The target is a bacterial DUF4367 domain-containing protein, and the binder is a nanobody, with each chain numbered sequentially.

Target: MNIRCLKGFILCFLTILCGSAQAAPLDPCALLTKQEAETLTGEGITAPELKDSHNPLGQRMCLYTTGTTSRLIQVSVIRTADMTPKVLKHGQSAAKVYQGTKEMLVPMEKVSGIGDDACWGTPGLHILKGETYVLISVGNTNKRENLDLARRIADKVLSRL

Starting nanobody: QVQLVESGGGLVQAGGSLRLSCTASGRTFSILRMAWFRQAPGKEREFLATVIYEDDKTYYMDSVKGRFTISRDKGKNTVYLQMDSLKPEDTAVYYCTALAMDYGIKPYWGQGTQVTVSS

Folding the sequences together gives this model.
């Protein structure tokens, strides 16, 4: 009669700890490390800062500041799963937010090979992948080197989605 | 939350002029660009003009170049659309739009203002 306690522990252990039904909202600071941002910019980066206003779209942003030029790099995410129930009930999604923003980007530059759809326009690189809208801002959109940097950041960010 | 309020719509004779204005208000936010769109009855909404706040560059739909001018008041978060040489085909609801930073990038739309150009 010694096996019942062991079976009970195994069953409780398996049923309770295997459940990961609730995930935290997507953390954009986990999508691009400080070291990756330093490598891509060639500058030191202050500690990445998570910004979260708790808005109904579940939008969160990670801010990276370069030490030499004081450039601001922003990785912003909206994920449909992170939206409030009220907004979801009214039919909102990451795709709809992306499309509504894209409509305002005139002139719009389409960017191929990134996510399901991507475009370049103020304030940066707009990307839709599945149910996630990613915005990467690295500086003035009139500079081609900023698109190049944003694409390299996108490679890191999207690999972790 | 940003709110957009348009004004200056109304009835005007063909060849006349109107000036639309739109003021953005709300708590802490930064405007990245503002634009004007219009929608005529039974037609798709169409872009007209935009101003990008970073460098004040402006862009226009070809059909309104030379007749419409977008401008802004830097001190008041206000954008204007000066519409000259109006035609009956310009009859539509005119919408102000903004792309703004409000702890994230968000698109905003005004309620619209009616412009009617009589022949």
């Amino acid at each position: 009669m010694n096996i019942r306690c062991l079976k009970g522990f195994i069953l409780c252990f398996l049923t309770i700890l295997c459940g990961s039904a609730q995930a935290a909202p997507l953390d954009p600071c986990a999508l691009l490390t400080k070291q990756e941002a330093e490598t891509l910019t060639g500058e030191g980066i202050t500690a990445p800062e998570l910004k979260d206003s708790h808005n109904p779209l579940g939008q969160r942003m990670c801010l990276y500041t370069t030490g030499t030029t004081s450039r601001l790099i922003q990785v912003s995410v909206i994920r449909t799963a992170d939206m409030t129930p009220k907004v979801l009930k009214h039919g909102q999604s990451a795709a709809k937010v992306y499309q509504g923003t894209k409509e305002m980007l005139v002139p719009m530059e389409k960017v191929s090979g990134i996510g399901d759809d991507a475009c370049w326009g103020t304030p940066g690189l707009h990307i839709l992948k599945g149910e996630t809208y990613v915005l990467i801002s690295v500086g003035n959109t009139n500079k081609r080197e900023n698109l190049d940097l944003a694409r390299r950041i996108a490679d890191k960010v999207l690999s972790r989605l | 939350q940003v709110q957009l309020v348009e004004s200056g719509g109304g009835l005007v004779q063909a060849g006349g002029s109107l000036r639309l204005s739109c003021t953005a208000s709300g708590r802490t936010f930064s405007i990245l660009r503002m634009a004007w769109f219009r929608q005529a009855p039974g037609k798709e909404r169409e872009f007209l003009a935009t101003v990008i706040y970073e460098d004040d560059k402006t862009y226009y739909m070809d059909s309104v170049k030379g007749r419409f001018t977008i401008s802004r008041d830097k001190g008041k978060n206000t954008v204007y659309l000066q519409m000259d040489s109006l035609k009956p085909e310009d009859t539509a609801v005119y919408y102000c739009t903004a792309l703004a930073m409000d702890y994230g990038i968000k698109p905003y739309w005004g309620q619209g203002t009616q412009v009617t150009v009589s022949s």

All structures and effects described here are computational predictions, assessed at the binding interface rather than measured.

The first mutant combines Asp55Ser and Lys57Thr in the binder's CDR2 and is predicted to leave binding about the same. Ser55 gives up the hydrogen bond from Asp55 to target Asn142, and Thr57 loses a marginal contact with the same residue. Binder Glu54 gains a hydrogen bond to the backbone of target Thr141, which may compensate. The starting design is retained.

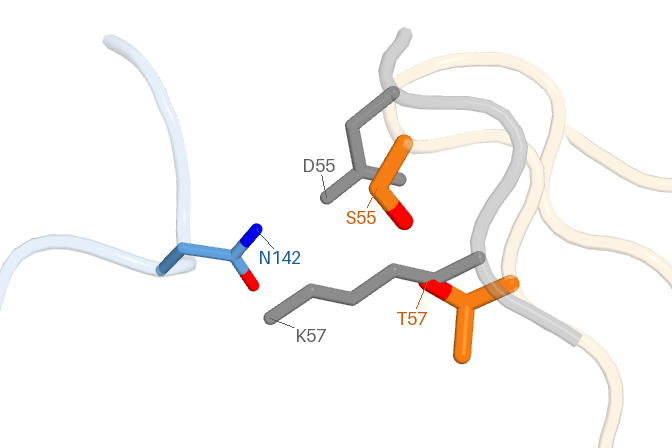
Asp55Ser and Lys57Thr near target Asn142, with old side chains in gray, new ones in orange and target residues in blue. Each close-up shows one of several predicted models, with close polar atoms joined by dashes; some don't hold up in repeat predictions, and the text doesn't count them.

Pro107Tyr, in CDR3, is predicted to weaken binding greatly. The binder's proline packs against Met104 on a target helix, whereas the mutant has no reliable docked position. A large aromatic ring may fit poorly here, and removing proline may also loosen the loop.

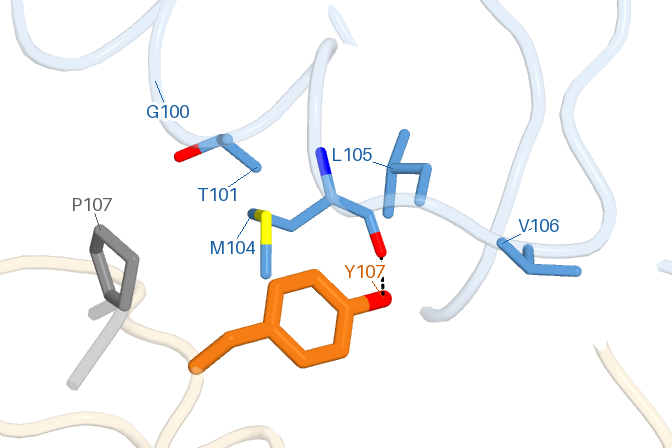
Pro107Tyr with target Gly100, Thr101 and Met104.

The CDR2 mutation Tyr59Asn is also predicted to weaken binding sharply. Binder Tyr59 rests on target Pro107, a favorable pairing of aromatic and proline rings that a small polar amide probably cannot replace. The mutant cannot be placed on the target with confidence.

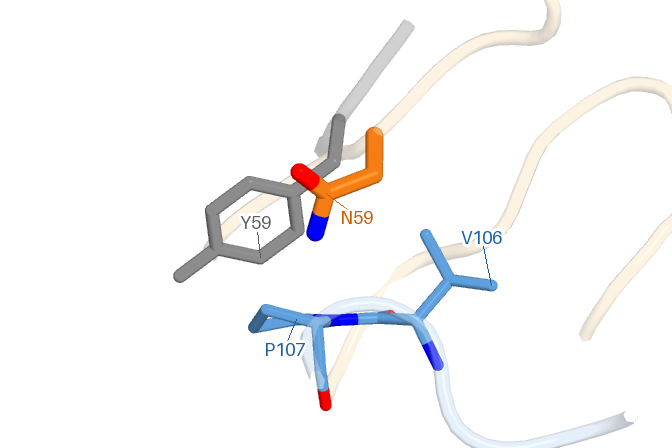
Tyr59Asn beside target Val106 and Pro107.

With Leu99Asp in CDR3, predicted binding is much weaker. Binder Leu99 covers target Thr101 and Met104, and burying a carboxylate against this largely nonpolar surface is likely to be costly. No dependable model of the complex emerges.

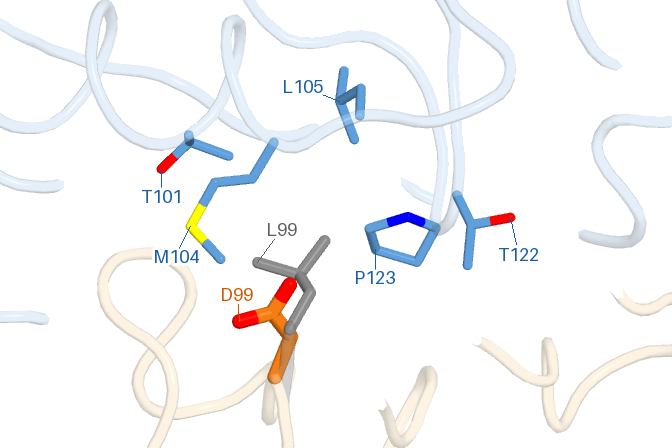
Leu99Asp near target Thr101, Met104 and Leu105.

Tyr103Gln, also in CDR3, is predicted to weaken binding. The binder's tyrosine lies against target Lys51 and Ser53, where its flat ring presumably offers a packing surface that flexible glutamine lacks. The mutant's binding mode is uncertain.

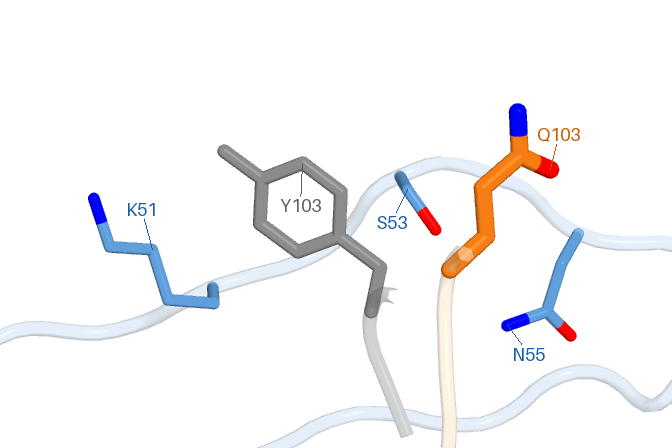
Tyr103Gln with target Lys51, Ser53 and Asn55.

Changing the neighboring binder residue, Gly104Met, likewise weakens predicted binding. Glycine only grazes target Gln59, and the mutant's placement is unreliable, so the contacts offer little explanation. The loop may depend on glycine's small size or backbone freedom.

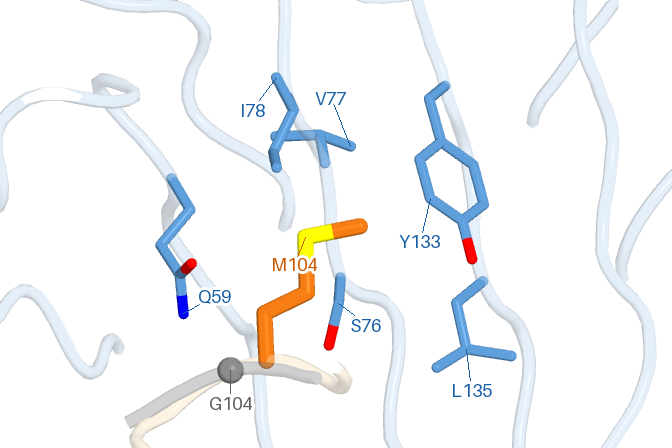
Gly104Met near target Gln59, Ser76, Ile78 and Tyr133.

Together, the CDR3 mutations Met101Asn and Lys106Arg are predicted to strengthen binding. Binder Met101 hardly reaches target Gln74, whereas Asn101 forms a hydrogen bond with it. Arg106 keeps the lysine's packing on target Asn55 and adds packing and a hydrogen bond with target Gln59. Binder Phe37 and Tyr59 also gain contact with target Met104 and Val106, respectively. Both new side chains plausibly suit their amide partners, but their contributions cannot be separated. This mutant becomes the best design so far.

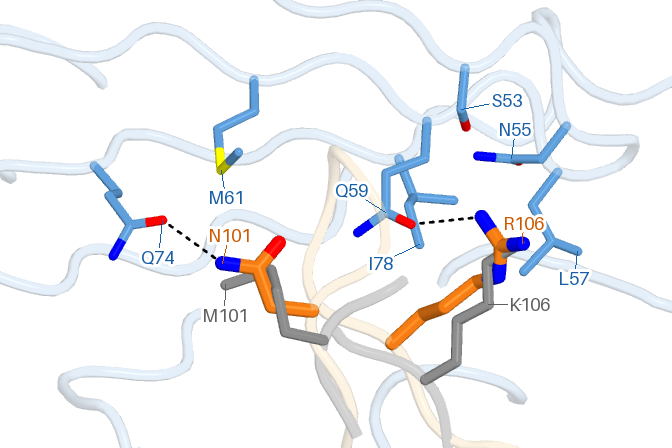
Met101Asn and Lys106Arg with target Asn55, Gln59 and Gln74.

Adding Tyr59Leu in CDR2 and Arg106Gln in CDR3 is predicted to weaken binding severely. The mutations remove the aromatic ring on target Val106 and Pro107 and the arginine on target Asn55 and Gln59, and no convincing complex remains. The result is consistent with the earlier sensitivity of binder Tyr59, although either change could be responsible.

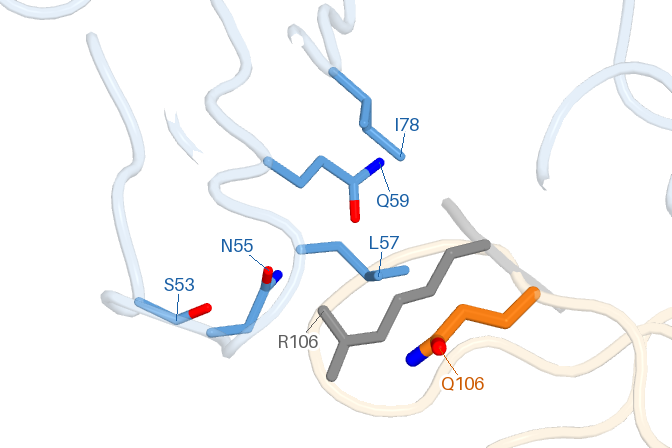
Arg106Gln near target Asn55, Leu57 and Gln59.

Ile105Pro, in CDR3, is predicted to strengthen binding. Like isoleucine, the proline packs on target Pro123 and Leu135 and makes a backbone hydrogen bond to target Gln59. The unchanged contacts do not explain the gain, but proline may hold the loop closer to its bound shape. The mutation is carried forward.

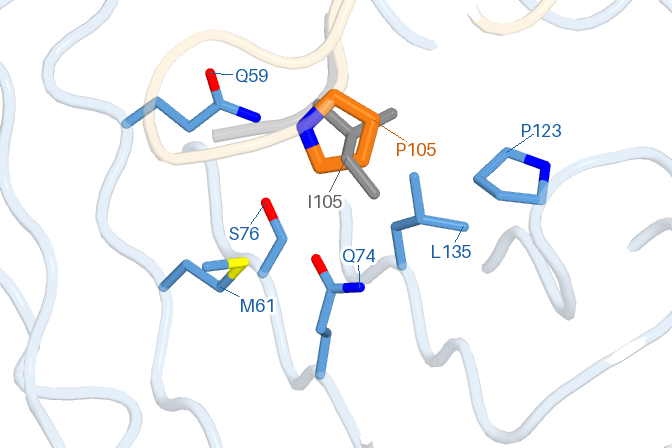
Ile105Pro with target Gln59, Pro123 and Leu135.

The CDR1 mutation Arg33Ile strengthens predicted binding further. Binder Arg33 packs on target Leu105 and donates a hydrogen bond to the backbone of target Val106, while Ile33 only brushes target Met104, Leu105 and Thr122. Elsewhere, binder Leu32 gains packing on target Thr122, Asp102 a hydrogen bond to target Ser53, and Tyr103 packing on target Asp52. Binder Phe37 loses contact with target Met104, and Arg106 loses its hydrogen bond to target Gln59. Removing a long, charged side chain from a mostly nonpolar patch may let the binder settle more favorably. This mutant is now the best design so far.

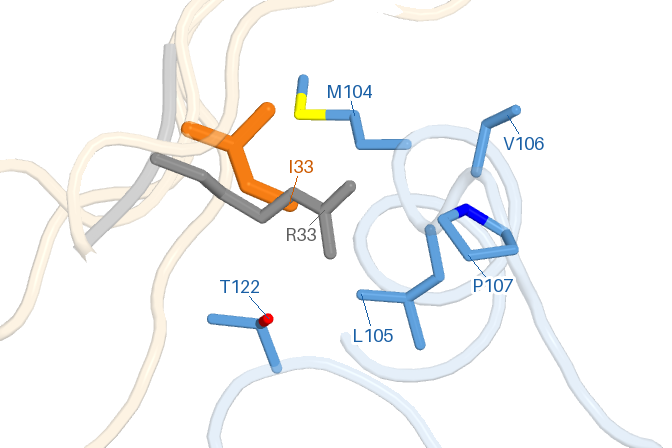
Arg33Ile beside target Met104, Leu105, Val106 and Thr122.

Thr97Ile, at the base of CDR3, is predicted to weaken binding. Both side chains pack on target Met104. In the mutant, binder Ile33 and Phe37 also pack there, and Asn101 regains a hydrogen bond to target Gln74. However, binder Leu32, Asp102 and Tyr103 lose their contacts with target Thr122, Ser53 and Met61, respectively. The extra bulk may shift the binder at the expense of these more distant interactions.

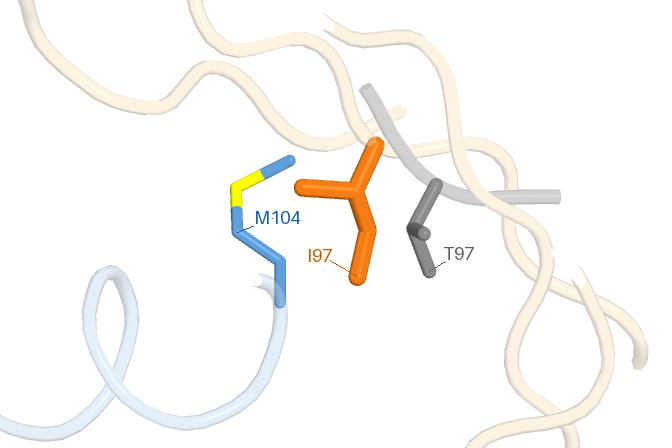
Thr97Ile against target Met104.

A large weakening of binding is predicted for the CDR3 pair Leu99Tyr and Tyr103Thr. In the best design so far, Leu99 covers target Thr101 and Met104, while Tyr103 spans target Lys51, Asp52, Ser53 and Met61 and makes a backbone hydrogen bond to target Ser76. The mutant has no well-defined bound arrangement. Crowding at position 99, lost packing at position 103, or both could account for this.

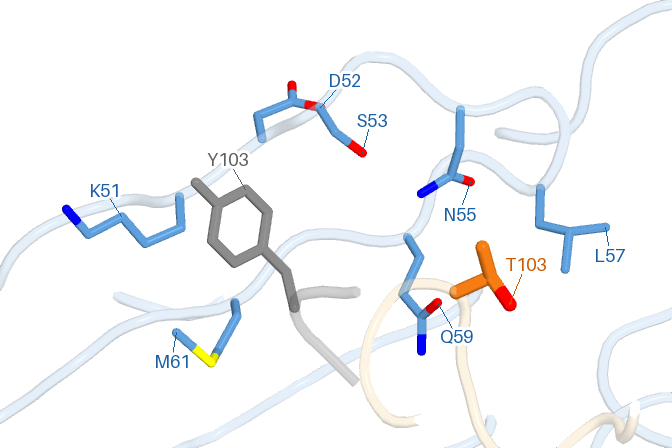
Tyr103Thr laid onto the earlier design's pose, with target Lys51, Asp52, Ser53 and Met61.

Combining Ile33Pro in CDR1 with Pro107Lys in CDR3 is predicted to weaken binding greatly. Binder Ile33 makes only light contacts, but binder Pro107 sits against target Gly100, Thr101 and Met104. The mutant does not dock reliably. Lysine may suit this helix surface poorly, and proline may distort CDR1, but neither effect is isolated.

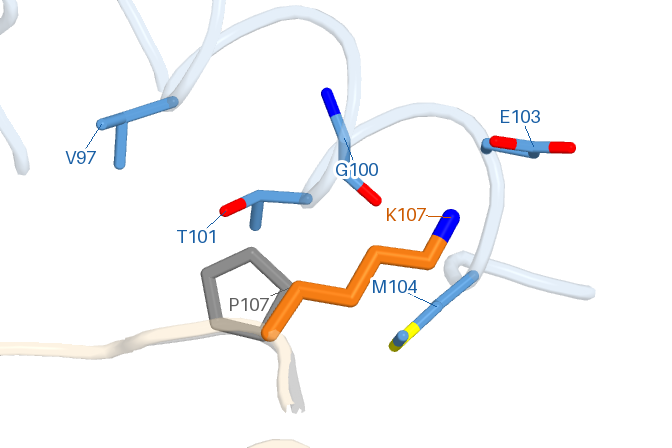
Pro107Lys laid onto the earlier design's pose, near target Gly100, Thr101 and Met104.

For Leu99Ile in CDR3, the prediction is weaker binding. Isoleucine keeps the contact with target Met104 but loses that with target Thr101. The rest of the interface shifts as it does with Thr97Ile, including the lost contacts with target Thr122, Ser53 and Met61. Because the two side chains are isomers, this position appears to select for shape as well as hydrophobicity.

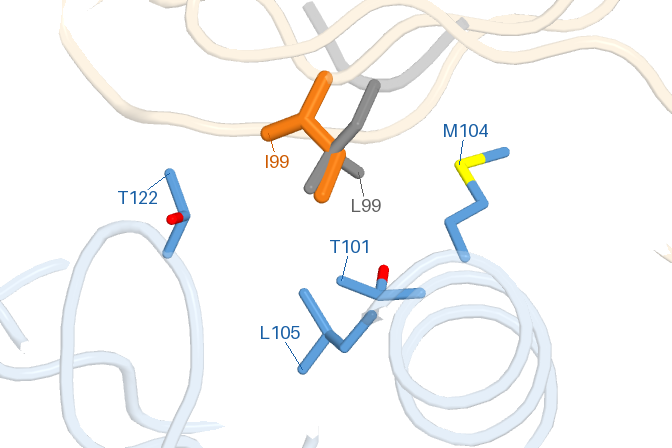
Leu99Ile with target Thr101 and Met104.

The CDR3 double mutant Gly104Phe and Arg106His is predicted to weaken binding substantially. Where glycine makes only slight contact, Phe104 packs on target Gln59, Ser76, Val77, Ile78, Tyr133 and Leu135. His106, however, just skims target Leu57, giving up the arginine's hydrogen bond to target Asn55 and its packing along that loop. Binder Asp102 and Pro105 lose their hydrogen bonds to target Ser53 and Gln59, and Tyr103 leaves target Asp52. The added packing apparently does not offset this disruption, which could stem from either mutation.

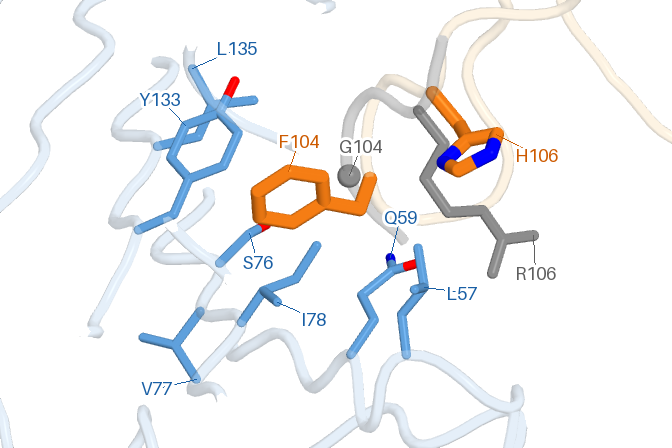
Gly104Phe and Arg106His with target Leu57, Gln59, Ile78, Tyr133 and Leu135.

Pro105Ile, which restores the original CDR3 residue, is predicted to weaken binding. Contacts with target Gln59, Pro123 and Leu135 are again unchanged. Binder Phe37 regains target Met104, but Leu32, Asp102 and Tyr103 lose their contacts with target Thr122, Ser53 and Asp52. Proline is thus preferred with either arginine or isoleucine at binder position 33, supporting a role in shaping the loop.

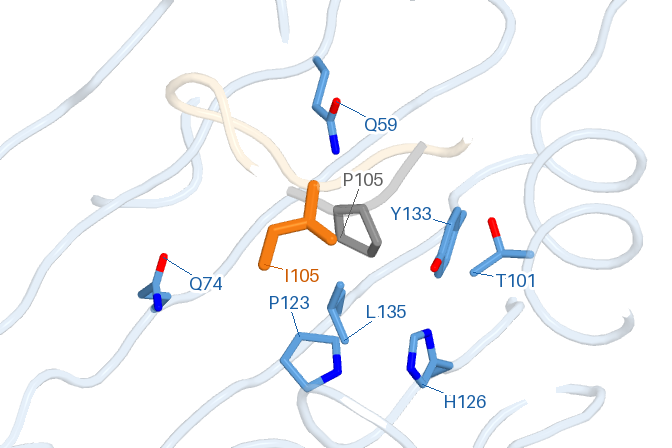
Pro105Ile near target Gln59, Pro123 and Leu135.

Another CDR3 reversion, Arg106Lys, leaves predicted binding essentially unchanged. Lysine packs on target Leu57 and Gln59 but lacks the arginine's packing and hydrogen bond with target Asn55. That bond therefore seems dispensable, and either long, basic side chain appears adequate. Arginine is retained.

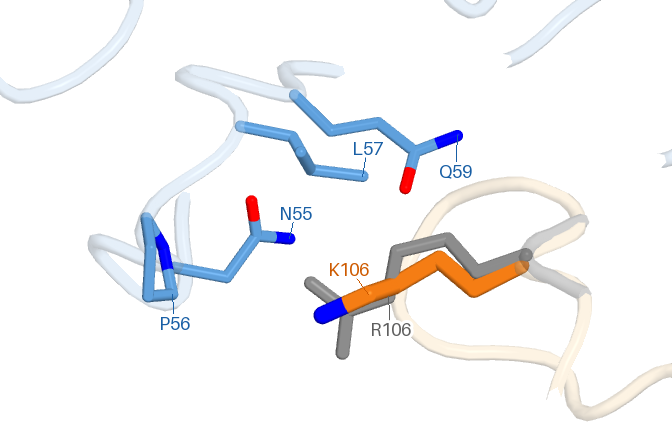
Arg106Lys beside target Asn55, Leu57 and Gln59.

Leu99Phe with Pro105Ser, both in CDR3, is predicted to weaken binding markedly. The mutations replace the leucine on target Thr101 and Met104 and the proline on target Pro123 and Leu135, and the resulting complex cannot be modelled with confidence. Phenylalanine may be too bulky, and serine offers less rigidity and nonpolar surface, but their effects are not separated.

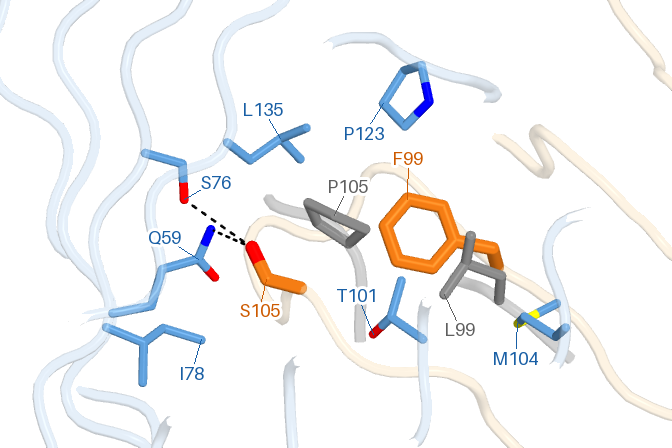
Leu99Phe and Pro105Ser with target Thr101, Met104, Pro123 and Leu135.

The best design overall carries Arg33Ile, Met101Asn, Ile105Pro and Lys106Arg. Its interface is modelled with confidence, and it is predicted to bind much more strongly than the starting nanobody.

Final nanobody: QVQLVESGGGLVQAGGSLRLSCTASGRTFSILIMAWFRQAPGKEREFLATVIYEDDKTYYMDSVKGRFTISRDKGKNTVYLQMDSLKPEDTAVYYCTALANDYGPRPYWGQGTQVTVSS

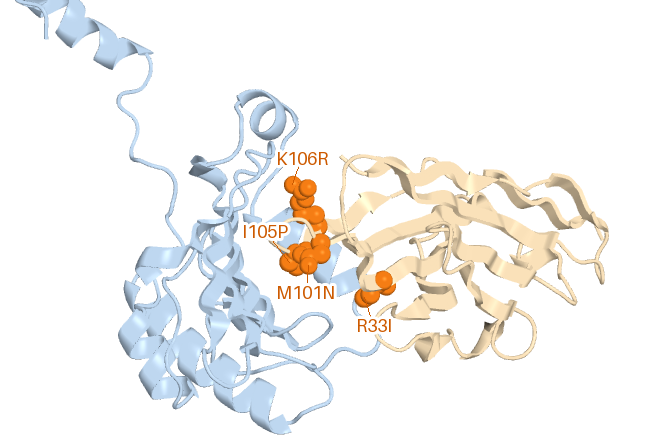
The final complex, with the target in pale blue, the binder in pale orange and side chains that differ from the start as orange spheres.

The predictions favor a closely fitted, largely nonpolar surface against the target helix bearing Thr101 and Met104, supplied by binder Thr97, Leu99 and Pro107. Aromatic rings are favored at binder position 59, over target Val106 and Pro107, and at position 103, over target Lys51 to Ser53 and Met61. Proline is preferred at binder position 105, against target Pro123 and Leu135, with glycine before it and arginine or lysine after it. Isoleucine is favored over arginine at binder position 33. The final model also pairs binder Arg45 with target Glu103 in a salt bridge and binder Glu54 with target Asn140 in a hydrogen bond, although neither position is tested by mutation.

The predictions disfavor charge or altered branching at binder position 99, added bulk at positions 97, 104 and 107, and smaller polar replacements for Tyr59 or Tyr103. Extra local contact is not favored when it comes at the cost of CDR3's fit along the target segment from Asp52 to Met61.